Antibody Fv design against archaeal TATA-box-binding protein

A phenylalanine on a loop beside a run of β-strands is the most distinctive residue of this site on archaeal TATA-box-binding protein, a factor that recognizes promoter DNA. The binder is an antibody Fv. Every structure and outcome here is computed, with effects on binding judged from modelled interfaces and none of them measured.

Target sequence: MVEDDDIEIQNVVASATFNQRLPLDRIAIYLENTEYEPEQFPGLVYRLENPKAAALLFGSGKVVCTGTKSPEQAKEATHKIIDELREADVEIDTKPDVTVQNIVASSQLEGTLNQKQ

Starting Fv: VH: QVQLQQSGTELMRPGASVKISCKAFGYTFTYYFMNWMKQRPGQGLDWIGYINPDSGGTTNNRKFKGKATLTVDRSSSTAYMELSSLTSEDSAVYYCARADPEDMYLKYWGQGTLVTVSA VL: DIVLTQSPTYLAVSLGQRATISCRASESISDFFGSDLHWYQQKPGQPPKLLIYRVSDLASGIPARFSGSGSRTDFTLTINPVETDDVATYYCQQASISLSTFGSGTKLEIK

Backbone model:
């Protein structure tokens, strides 16, 4: 049996929503690795390293986490982002009604399977 | 000023492949998902999928798996769609459109690329 | 997958009257978190143009005679009053991070 490196997770995206508005200006002050330029992009971009991910945070309370390699990492990254937001800002309800909504993953299987390592 | 500029008309034979482009202007290319749509003459819109230019990750409509491949070149702010194994059913206008990052509505569209596949 | 069925397929309306276009979803839009319903106008030879997003929010540059309403499975685009510039085909769209679907389309004509 041959493993195929062409089995790809093409897009892993998770979403969550706080049931409150997010204070993006304050979040940008408290969290490192953020970009917040509301005149150019309505959300705050927050980059995680472990797991590697990009989070898009919106004033509406919506959070989109992209760029992880598996559904498990996407859930992990999403929960980490939620925890860091709760720790970073006194205006975040410490008992949030947060629901992780979606994880989108796809793979394309071809005739040969390869796995690195 | 946000603008999407697509490549020109493609006249193709069955069985060939074609790669069409969508060059983005006036915004940070990596912040917004790029969507692709198909519209056959006189018919409605079919969503093909989107690509996240930051990661290269794609989400494709199951209907187009194996038909359409989405890629980006970040250095030129250009999205690409490759259509493989062309048939007459692939004759259509193809649009790129930039998705709203929160609600995925499509405010900015390319002008469309006509692909004609004839025997 | 969500199917969006528009009615009527063809709509003829006199100038100055109200046009009402329906979009019905096979599943509730509200059951898909992060999902919402949008409306587009398309004229021959042009790409679609965003009219309404999130059911009822008017896109910038769109006249106030366009409005949207609805919830769950039943959504409506209203044009009041209809003008000659409104001759076009109208599409609803369900969009989310996981899936996007367009409605079947409604062609508006002036009678």
């Amino acid at each position: 049996m041959v493993e195929d490196d062409d089995i790809e997770i093409q897009n892993v995206v998770a979403s969550a929503t706080f049931n409150q508005r997010l204070p993006l200006d304050r979040i940008a002050i408290y969290l490192e690795n953020t970009e917040y330029e509301p005149e150019q992009f309505p959300g705050l971009v927050y980059r995680l390293e472990n797991p590697k991910a990009a989070a898009l945070l919106f004033g509406s309370g919506k959070v989109v986490c992209t760029g992880t390699k598996s559904p498990e990492q996407a859930k992990e990254a999403t929960h980490k982002i939620i925890d860091e937001l709760r720790e970073a800002d006194v205006e975040i309800d410490t008992k949030p009604d947060v629901t992780v909504q979606n994880i989108v993953a796809s793979s394309q299987l071809e005739g040969t399977l390869n796995q690195k390592q | 000023q946000v603008q999407l500029q697509q490549s020109g008309t493609e006249l193709m034979r069955p069985g060939a492949s074609v790669k069409i482009s969508c060059k983005a202007f006036g915004y940070t290319f990596t912040y917004y998902f790029m969507n692709w749509m198909k519209q056959r003459p006189g018919q409605g819109l079919d969503w093909i999928g989107y690509i996240n230019p930051d990661s290269g990750g794609t989400t494709n409509n199951r209907k187009f798996k194996g038909k359409a491949t989405l890629t980006v070149d970040r250095s030129s702010s250009t999205a690409y769609m490759e259509l493989s194994s062309l048939t007459s059913e692939d004759s259509a206008v193809y649009y790129c459109a930039r998705a709203d990052p929160e609600d995925m509505y499509l405010k900015y569209w390319g002008q469309g690329t006509l692909v004609t596949v004839s025997a | 997958d969500i199917v969006l069925t528009q009615s009527p397929t063809y709509l003829a309306v006199s100038l100055g009257q109200r046009a009402t276009i329906s979009c019905r979803a096979s599943e509730s839009i509200s059951d898909f978190f992060g999902s919402d319903l949008h409306w587009y106008q398309q004229k021959p030879g042009q790409p679609p143009k965003l009219l309404i997003y999130r059911v009822s929010d008017l896109a910038s540059g769109i006249p106030a005679r366009f409005s949207g309403s609805g919830s769950r499975t039943d959504f409506t685009l209203t044009i009041n009053p209809v003008e000659t510039d409104d001759v076009a085909t109208y599409y609803c769209q369900q969009a989310s991070i996981s899936l996007s679907t367009f409605g079947s389309g409604t062609k508006l004509e002036i009678k």

Numbering runs sequentially along each chain and follows no antibody scheme. Binder residues are marked VH or VL, and unmarked residues belong to the target. The loop phenylalanine is target F41, which at the start lies against VH Y31, VH Y32 and VH P101. On the neighboring strands, VH D54 forms a salt bridge with target R47, VH T59 hydrogen-bonds to N11, and VL I97 rests on V13 and V64. Each step is made on the parent, the best design up to that point, and is compared with it.

Step 1. When it comes to VH T59->Y, predicted binding to the target gets worse. The threonine, in CDR-H2, hydrogen-bonds to target N11 and sits against V104. Tyrosine only grazes N11, and the Fv moves on the target. Both side chains carry a hydroxyl, but tyrosine holds it much farther from the backbone, probably too far for such a close partner. The starting design remains the parent.

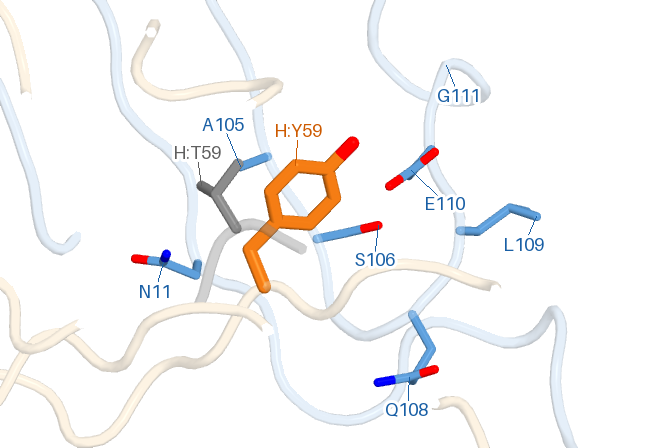
VH T59->Y near target N11 and S106, with the old side chain in gray, the new one in orange and target residues in blue. In every panel, a dashed line is a polar contact in that particular model; some don't hold up in repeat predictions, and the text doesn't count them.

Step 2. The VH N52->Y variant is predicted to bind the target about as well as the parent. This CDR-H2 asparagine makes only glancing contact with target T66, whereas the tyrosine ring lies against both L56 and T66. The Fv also changes position, which may offset whatever the added contact is worth. The substitution is not carried forward.

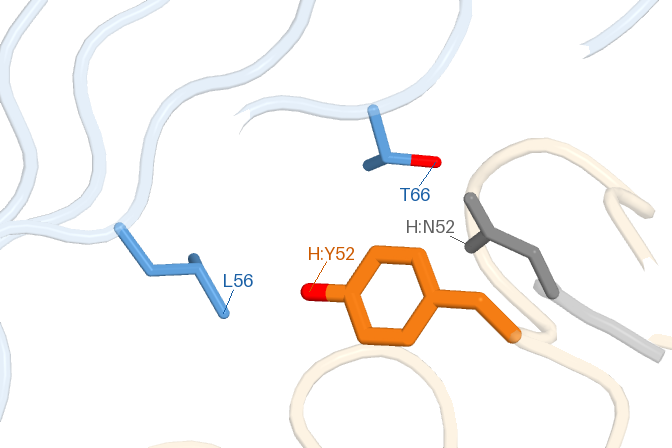
VH N52->Y with target L56 and T66.

Step 3. Our model suggests that VH G57->N hinders recognition of the target. The glycine, also in CDR-H2, just brushes target Q10 and N11, and asparagine makes fuller contact with N11. The contacts alone do not explain the loss. Glycine allows backbone angles that strain most other residues, and the loop may rely on that freedom. VH G57 stays.

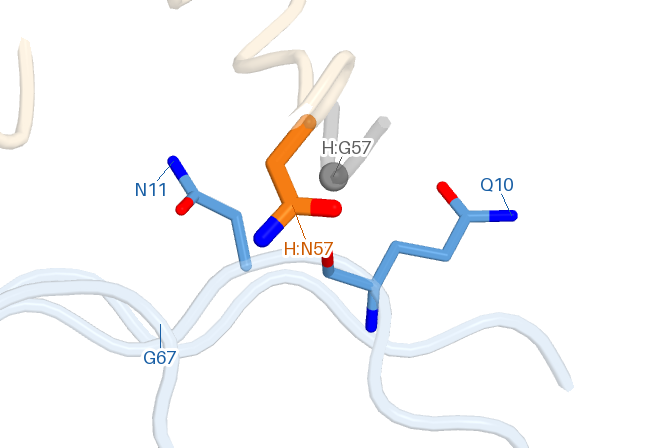
VH G57->N with target Q10, N11 and G67.

Step 4. With VH D54->E, predicted binding gets worse. Aspartate and glutamate both form the salt bridge from CDR-H2 to target R47, but with glutamate the Fv settles in a different position. The extra methylene may mean that the charges can pair only at some cost to the surrounding fit. The parent keeps its aspartate.

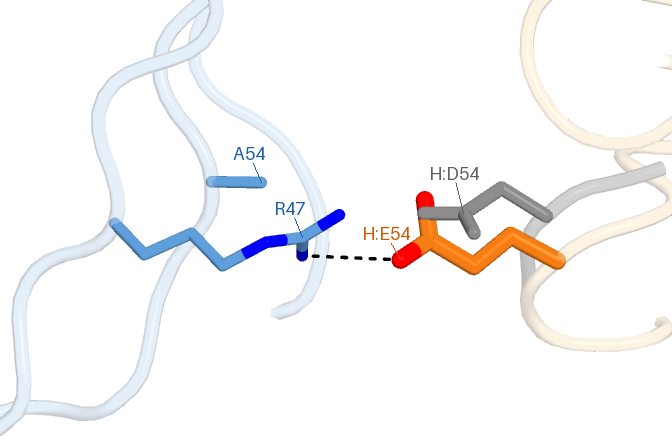
VH D54->E with target R47 and A54.

Step 5. The VH E102->T variant is expected to bind the target far worse. In the parent, this CDR-H3 glutamate lies along target F58 and K62 and hydrogen-bonds to S60. The variant cannot be placed reliably on the target, so there are no new contacts to compare. Threonine is short, branched and neutral, and it plausibly lacks the reach to cover F58 and still meet S60. It is dropped.

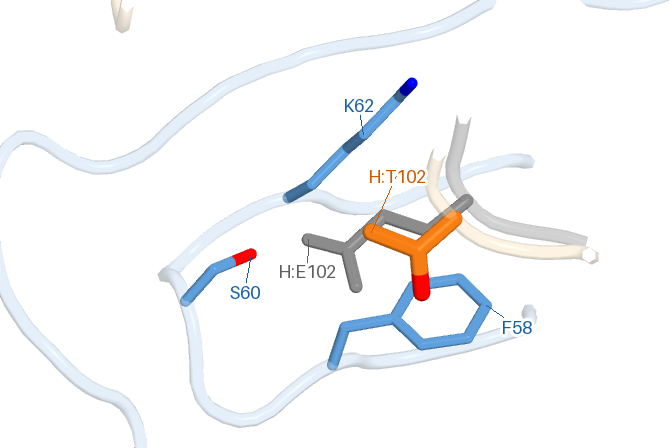
VH E102->T laid onto the parent's pose, with target F58, S60 and K62.

Step 6. Our model suggests that VH Y31->E severely hinders recognition. The CDR-H1 tyrosine does two jobs, resting its ring on target F41 and V45 while hydrogen-bonding to E35. With glutamate, no dependable binding arrangement emerges. The likely reason is that the substitution strips aromatic surface from a hydrophobic patch and brings a negative charge up to the acidic E35. VH Y31 is retained.

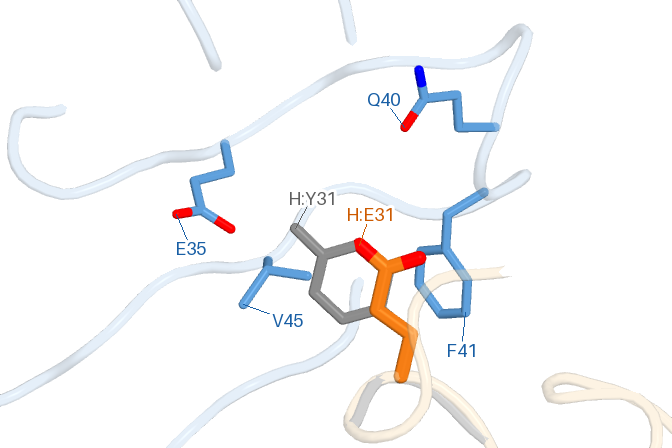
VH Y31->E laid onto the parent's pose, with target E35, Q40, F41 and V45.

Step 7. As for VH E102->Y, predicted binding gets much worse. The glutamate's contacts with target F58, S60 and K62 again give way to a complex too uncertain to interpret. Tyrosine has the length that threonine lacks, so reach cannot be the whole story. Taken together, the two variants suggest a need for a slim, flexible side chain with an acidic tip, suited to the serine hydroxyl and the nearby lysine. The parent is unchanged.

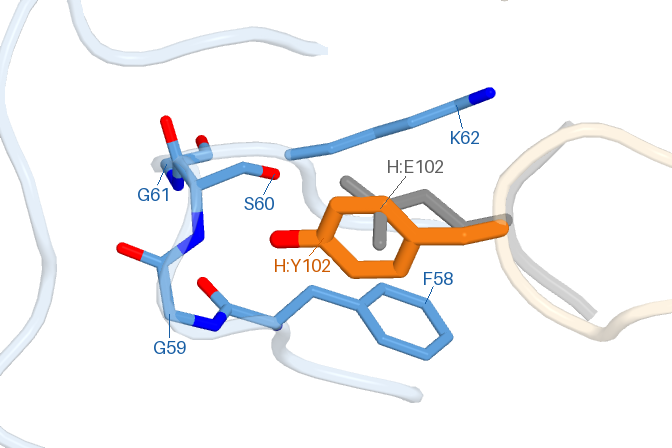
VH E102->Y laid onto the parent's pose, with target F58, S60 and K62.

Step 8. The VL I97->V variant binds about the same in the prediction. Isoleucine in CDR-L3 touches target V13 and V64, while valine keeps V13 and exchanges V64 for Q101. Both are branched aliphatic residues, and either appears adequate on this valine-rich surface. With nothing gained, the isoleucine stays.

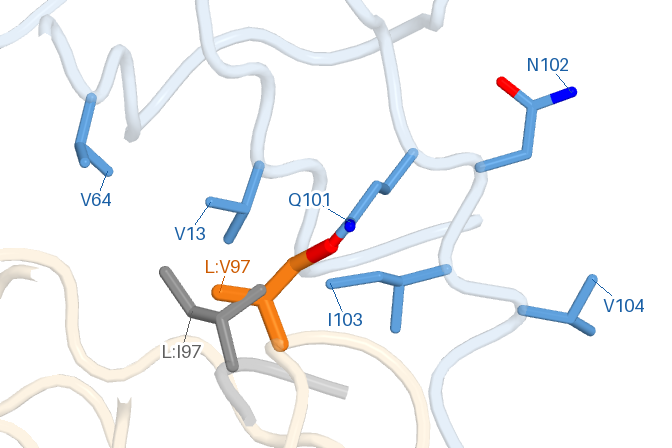
VL I97->V with target V13, V64 and Q101.

Step 9. Our model suggests that VH F33->W enhances recognition of the target. The CDR-H1 phenylalanine hardly reaches target T66, but tryptophan spreads across V13, V64 and T66. These β-branched residues form a low, largely nonpolar surface on the strands, and the broader indole ring probably fills space that phenylalanine leaves open. This variant becomes the parent.

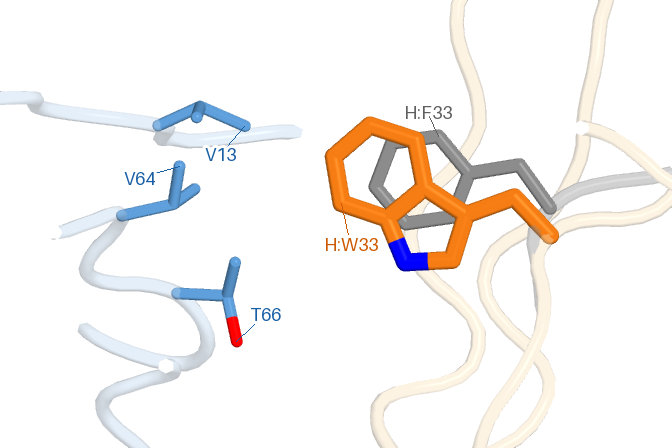
VH F33->W with target V13, V64 and T66.

Step 10. When it comes to VL I97->Y, predicted binding gets worse. In the new parent the isoleucine contacts only target V13, and tyrosine touches both V13 and V64. The added contact does not account for the result. Since valine is tolerated here in the earlier parent, the position may suit a compact aliphatic group better than a large ring with a polar tip, particularly with VH W33 on the same target valines. VL I97 is kept.

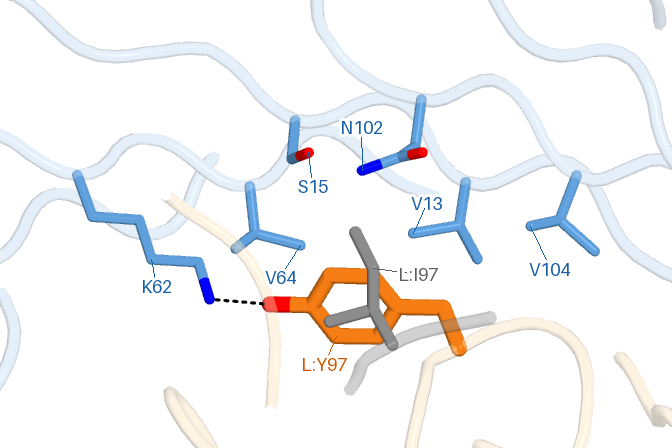
VL I97->Y with target V13, V64 and neighboring strand residues.

Step 11. The VH P101->A variant is predicted to bind far worse. The CDR-H3 proline nestles among target F41, P42 and F58, and with alanine the model finds no convincing way to dock the Fv. Proline offers a nonpolar ring to the target's aromatic side chains and also restricts its own backbone. Alanine gives up both features, and either loss could be responsible. The proline stays.

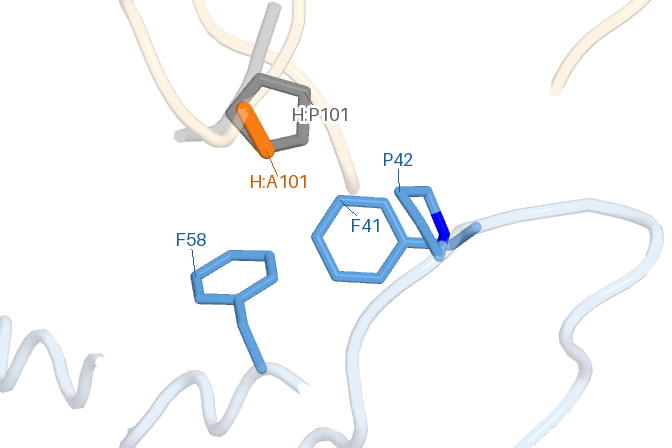
VH P101->A laid onto the parent's pose, with target F41, P42 and F58.

Step 12. Our model suggests that VH D54->Y strongly hinders recognition. Tyrosine lies against target R47 and hydrogen-bonds to it, but the salt bridge is gone. So is a backbone-to-backbone hydrogen bond between VH T58 and target Q10, and a new contact between VL F33 and target A16 does not make up the difference. Read alongside step 4, this suggests that the position needs both a negative charge and a short side chain. The parent stands.

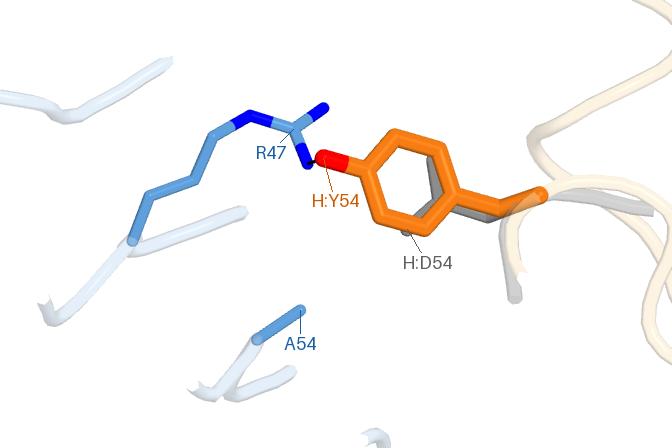
VH D54->Y with target R47 and A54.

Step 13. With VH Y32->R, predicted binding gets much worse. This CDR-H1 tyrosine leans on target F41 and hydrogen-bonds to the backbone of Q40. The arginine variant yields no trustworthy complex. Arginine can donate hydrogen bonds, but its flexible, charged side chain is presumably a poor stand-in for a rigid ring that meets F41 and positions a hydroxyl at once. It is not adopted.

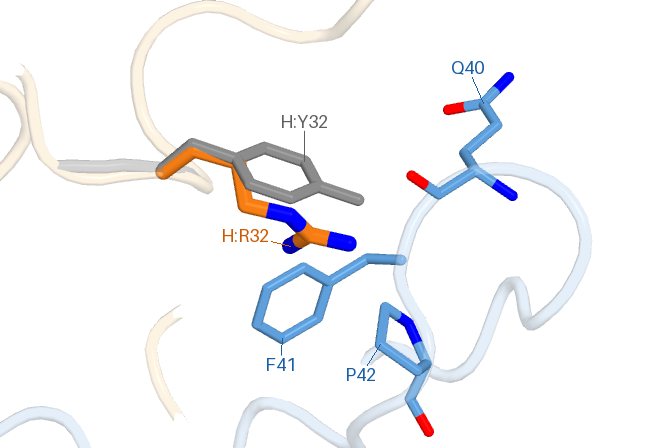
VH Y32->R laid onto the parent's pose, with target Q40, F41 and P42.

Step 14. The VL D31->S + VL G34->D + VL V55->A variant is predicted to bind the target better. None of the original residues has a persistent target contact. In CDR-L1, VL D34 now forms a salt bridge with target K62 and touches and hydrogen-bonds to S15, while the backbone of VL S31 hydrogen-bonds to Q101. VL A55, in CDR-L2, remains out of contact. Elsewhere, the VH T58 backbone gains a hydrogen bond to target S106, VL I97 reaches V104, and VH W33 loses touch with T66. The new charge pair is an appealing explanation, but no variant separates the substitutions, so the gain belongs to the set. All three pass into the new parent.

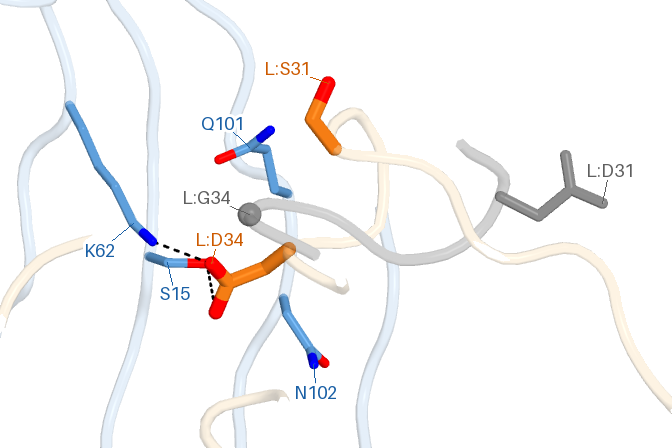
VL G34->D and VL D31->S with target S15, K62 and Q101.

Step 15. Our model suggests that VH Y31->W + VH Y50->F + VL S98->N greatly hinders recognition. VH W31 covers target E35, E37, F41 and V45 but lacks the tyrosine's hydrogen bond to E35. In CDR-H2, VH Y50 hydrogen-bonds to target N11, whereas phenylalanine only skims N11 and N102. In CDR-L3, VL N98 touches target N102 where the serine touches V104. The Fv is displaced, and although VL I97 picks up Q101, VH W33 leaves V64 and VH T58 loses its backbone hydrogen bonds to Q10 and S106. Removing the tyrosine hydroxyls may be costly, but the blame cannot be assigned to any one substitution. None is kept.

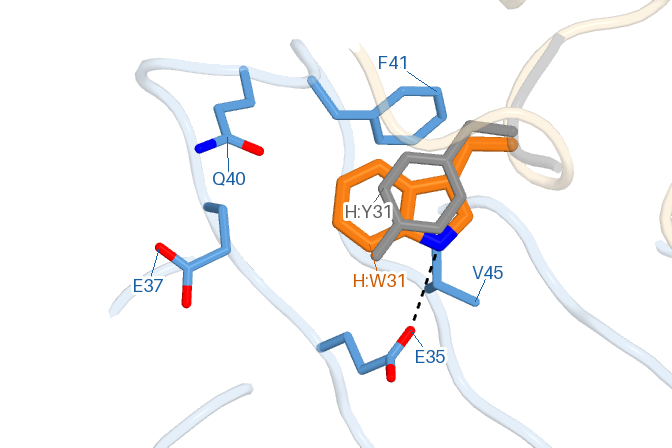
VH Y31->W with target E35, E37, F41 and V45.

Step 16. As for VH S55->M, predicted binding gets better. The CDR-H2 serine has no lasting contact with the target, while methionine extends to target A54 and G67. Those small residues probably leave a shallow hollow that a flexible, nonpolar side chain can occupy. Around it, VH W33 regains target T66, VH Y31 adds Q40, VH P101 trades F58 for L56, and the VH T58 hydrogen bond to S106 is lost. The variant takes over as the parent.

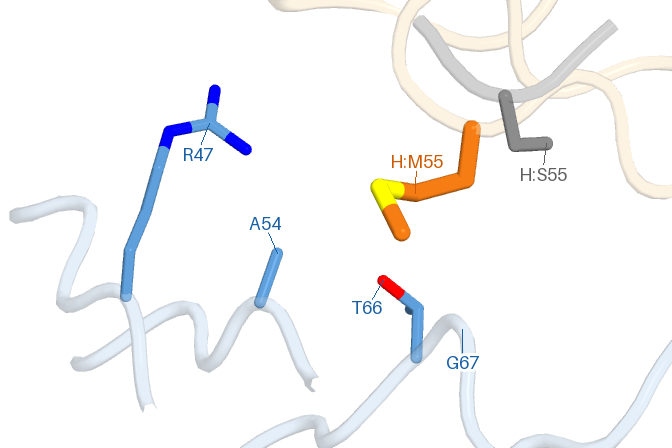
VH S55->M with target A54 and G67 and the nearby R47 and T66.

Step 17. The VH W33->Y variant is expected to bind far worse. Tryptophan spans target V13, V64 and T66, but tyrosine makes only marginal contact with T66, much as the original phenylalanine does. The Fv repositions, so that VH Y31 loses target Q40, VH P101 returns from L56 to F58, and VL F33 replaces VL D34 against Q101. A single six-membered ring seems too small for this surface, with or without a hydroxyl. The tryptophan is retained.

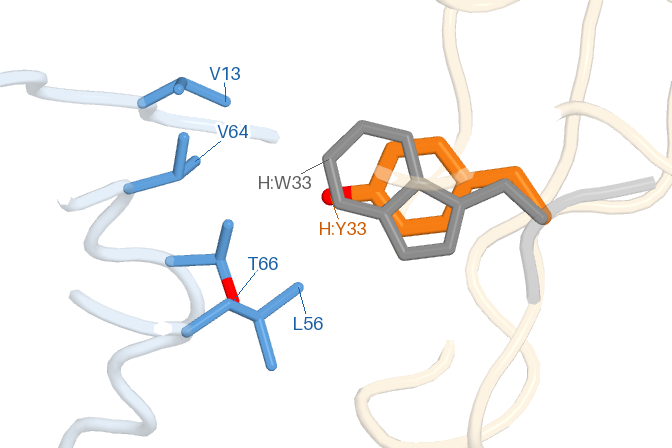
VH W33->Y with target V13, L56, V64 and T66.

The best design overall is the one from step 16, which carries VH F33->W + VH S55->M + VL D31->S + VL G34->D + VL V55->A. It is predicted to bind far better than the starting Fv, and its interface is modelled with confidence.

Final Fv: VH: QVQLQQSGTELMRPGASVKISCKAFGYTFTYYWMNWMKQRPGQGLDWIGYINPDMGGTTNNRKFKGKATLTVDRSSSTAYMELSSLTSEDSAVYYCARADPEDMYLKYWGQGTLVTVSA VL: DIVLTQSPTYLAVSLGQRATISCRASESISSFFDSDLHWYQQKPGQPPKLLIYRASDLASGIPARFSGSGSRTDFTLTINPVETDDVATYYCQQASISLSTFGSGTKLEIK

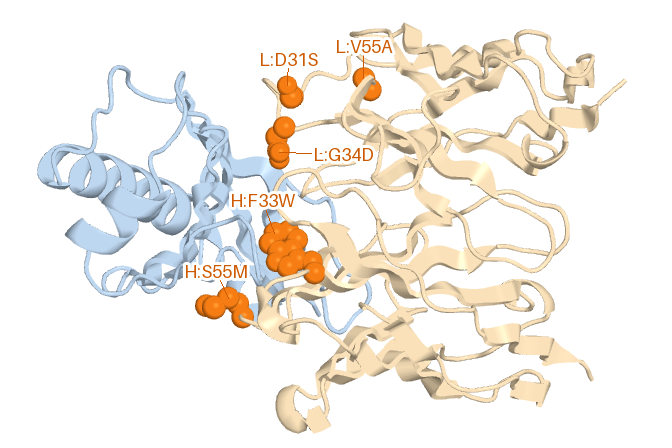
The whole final complex, with the target in pale blue, the binder in pale orange and the side chains that differ from the start as orange spheres.

Against this target, the predictions favor rings on the nonpolar patches. Around target F41, they favor tyrosine at VH 31 and VH 32, hydrogen-bonding to E35 and the Q40 backbone, and proline at VH 101. The strand surface of V13, V64 and T66 is best served by tryptophan at VH 33, with a compact isoleucine or valine at VL 97 beside it. Methionine at VH 55 suits the space over A54 and G67.

At the polar positions, they favor side chains of the proper charge and length: aspartate at VH 54 for target R47, glutamate at VH 102 for S60 and its surroundings, and threonine at VH 59 for N11, with glycine retained at VH 57. The final model also pairs VH Y50 with N11, the VH T58 backbone with Q10, and VL D34 with K62, though none of these is tested alone.

The predictions disfavor charged replacements for the tyrosines at target F41, smaller residues at VH 33 or VH 101, neutral replacements for VH D54 or VH E102, and tyrosine at VH 59 or VL 97. They reward added bulk at VH 33 and VH 55, where it appears to fill open nonpolar space, but extra contact alone is no guarantee of better predicted binding.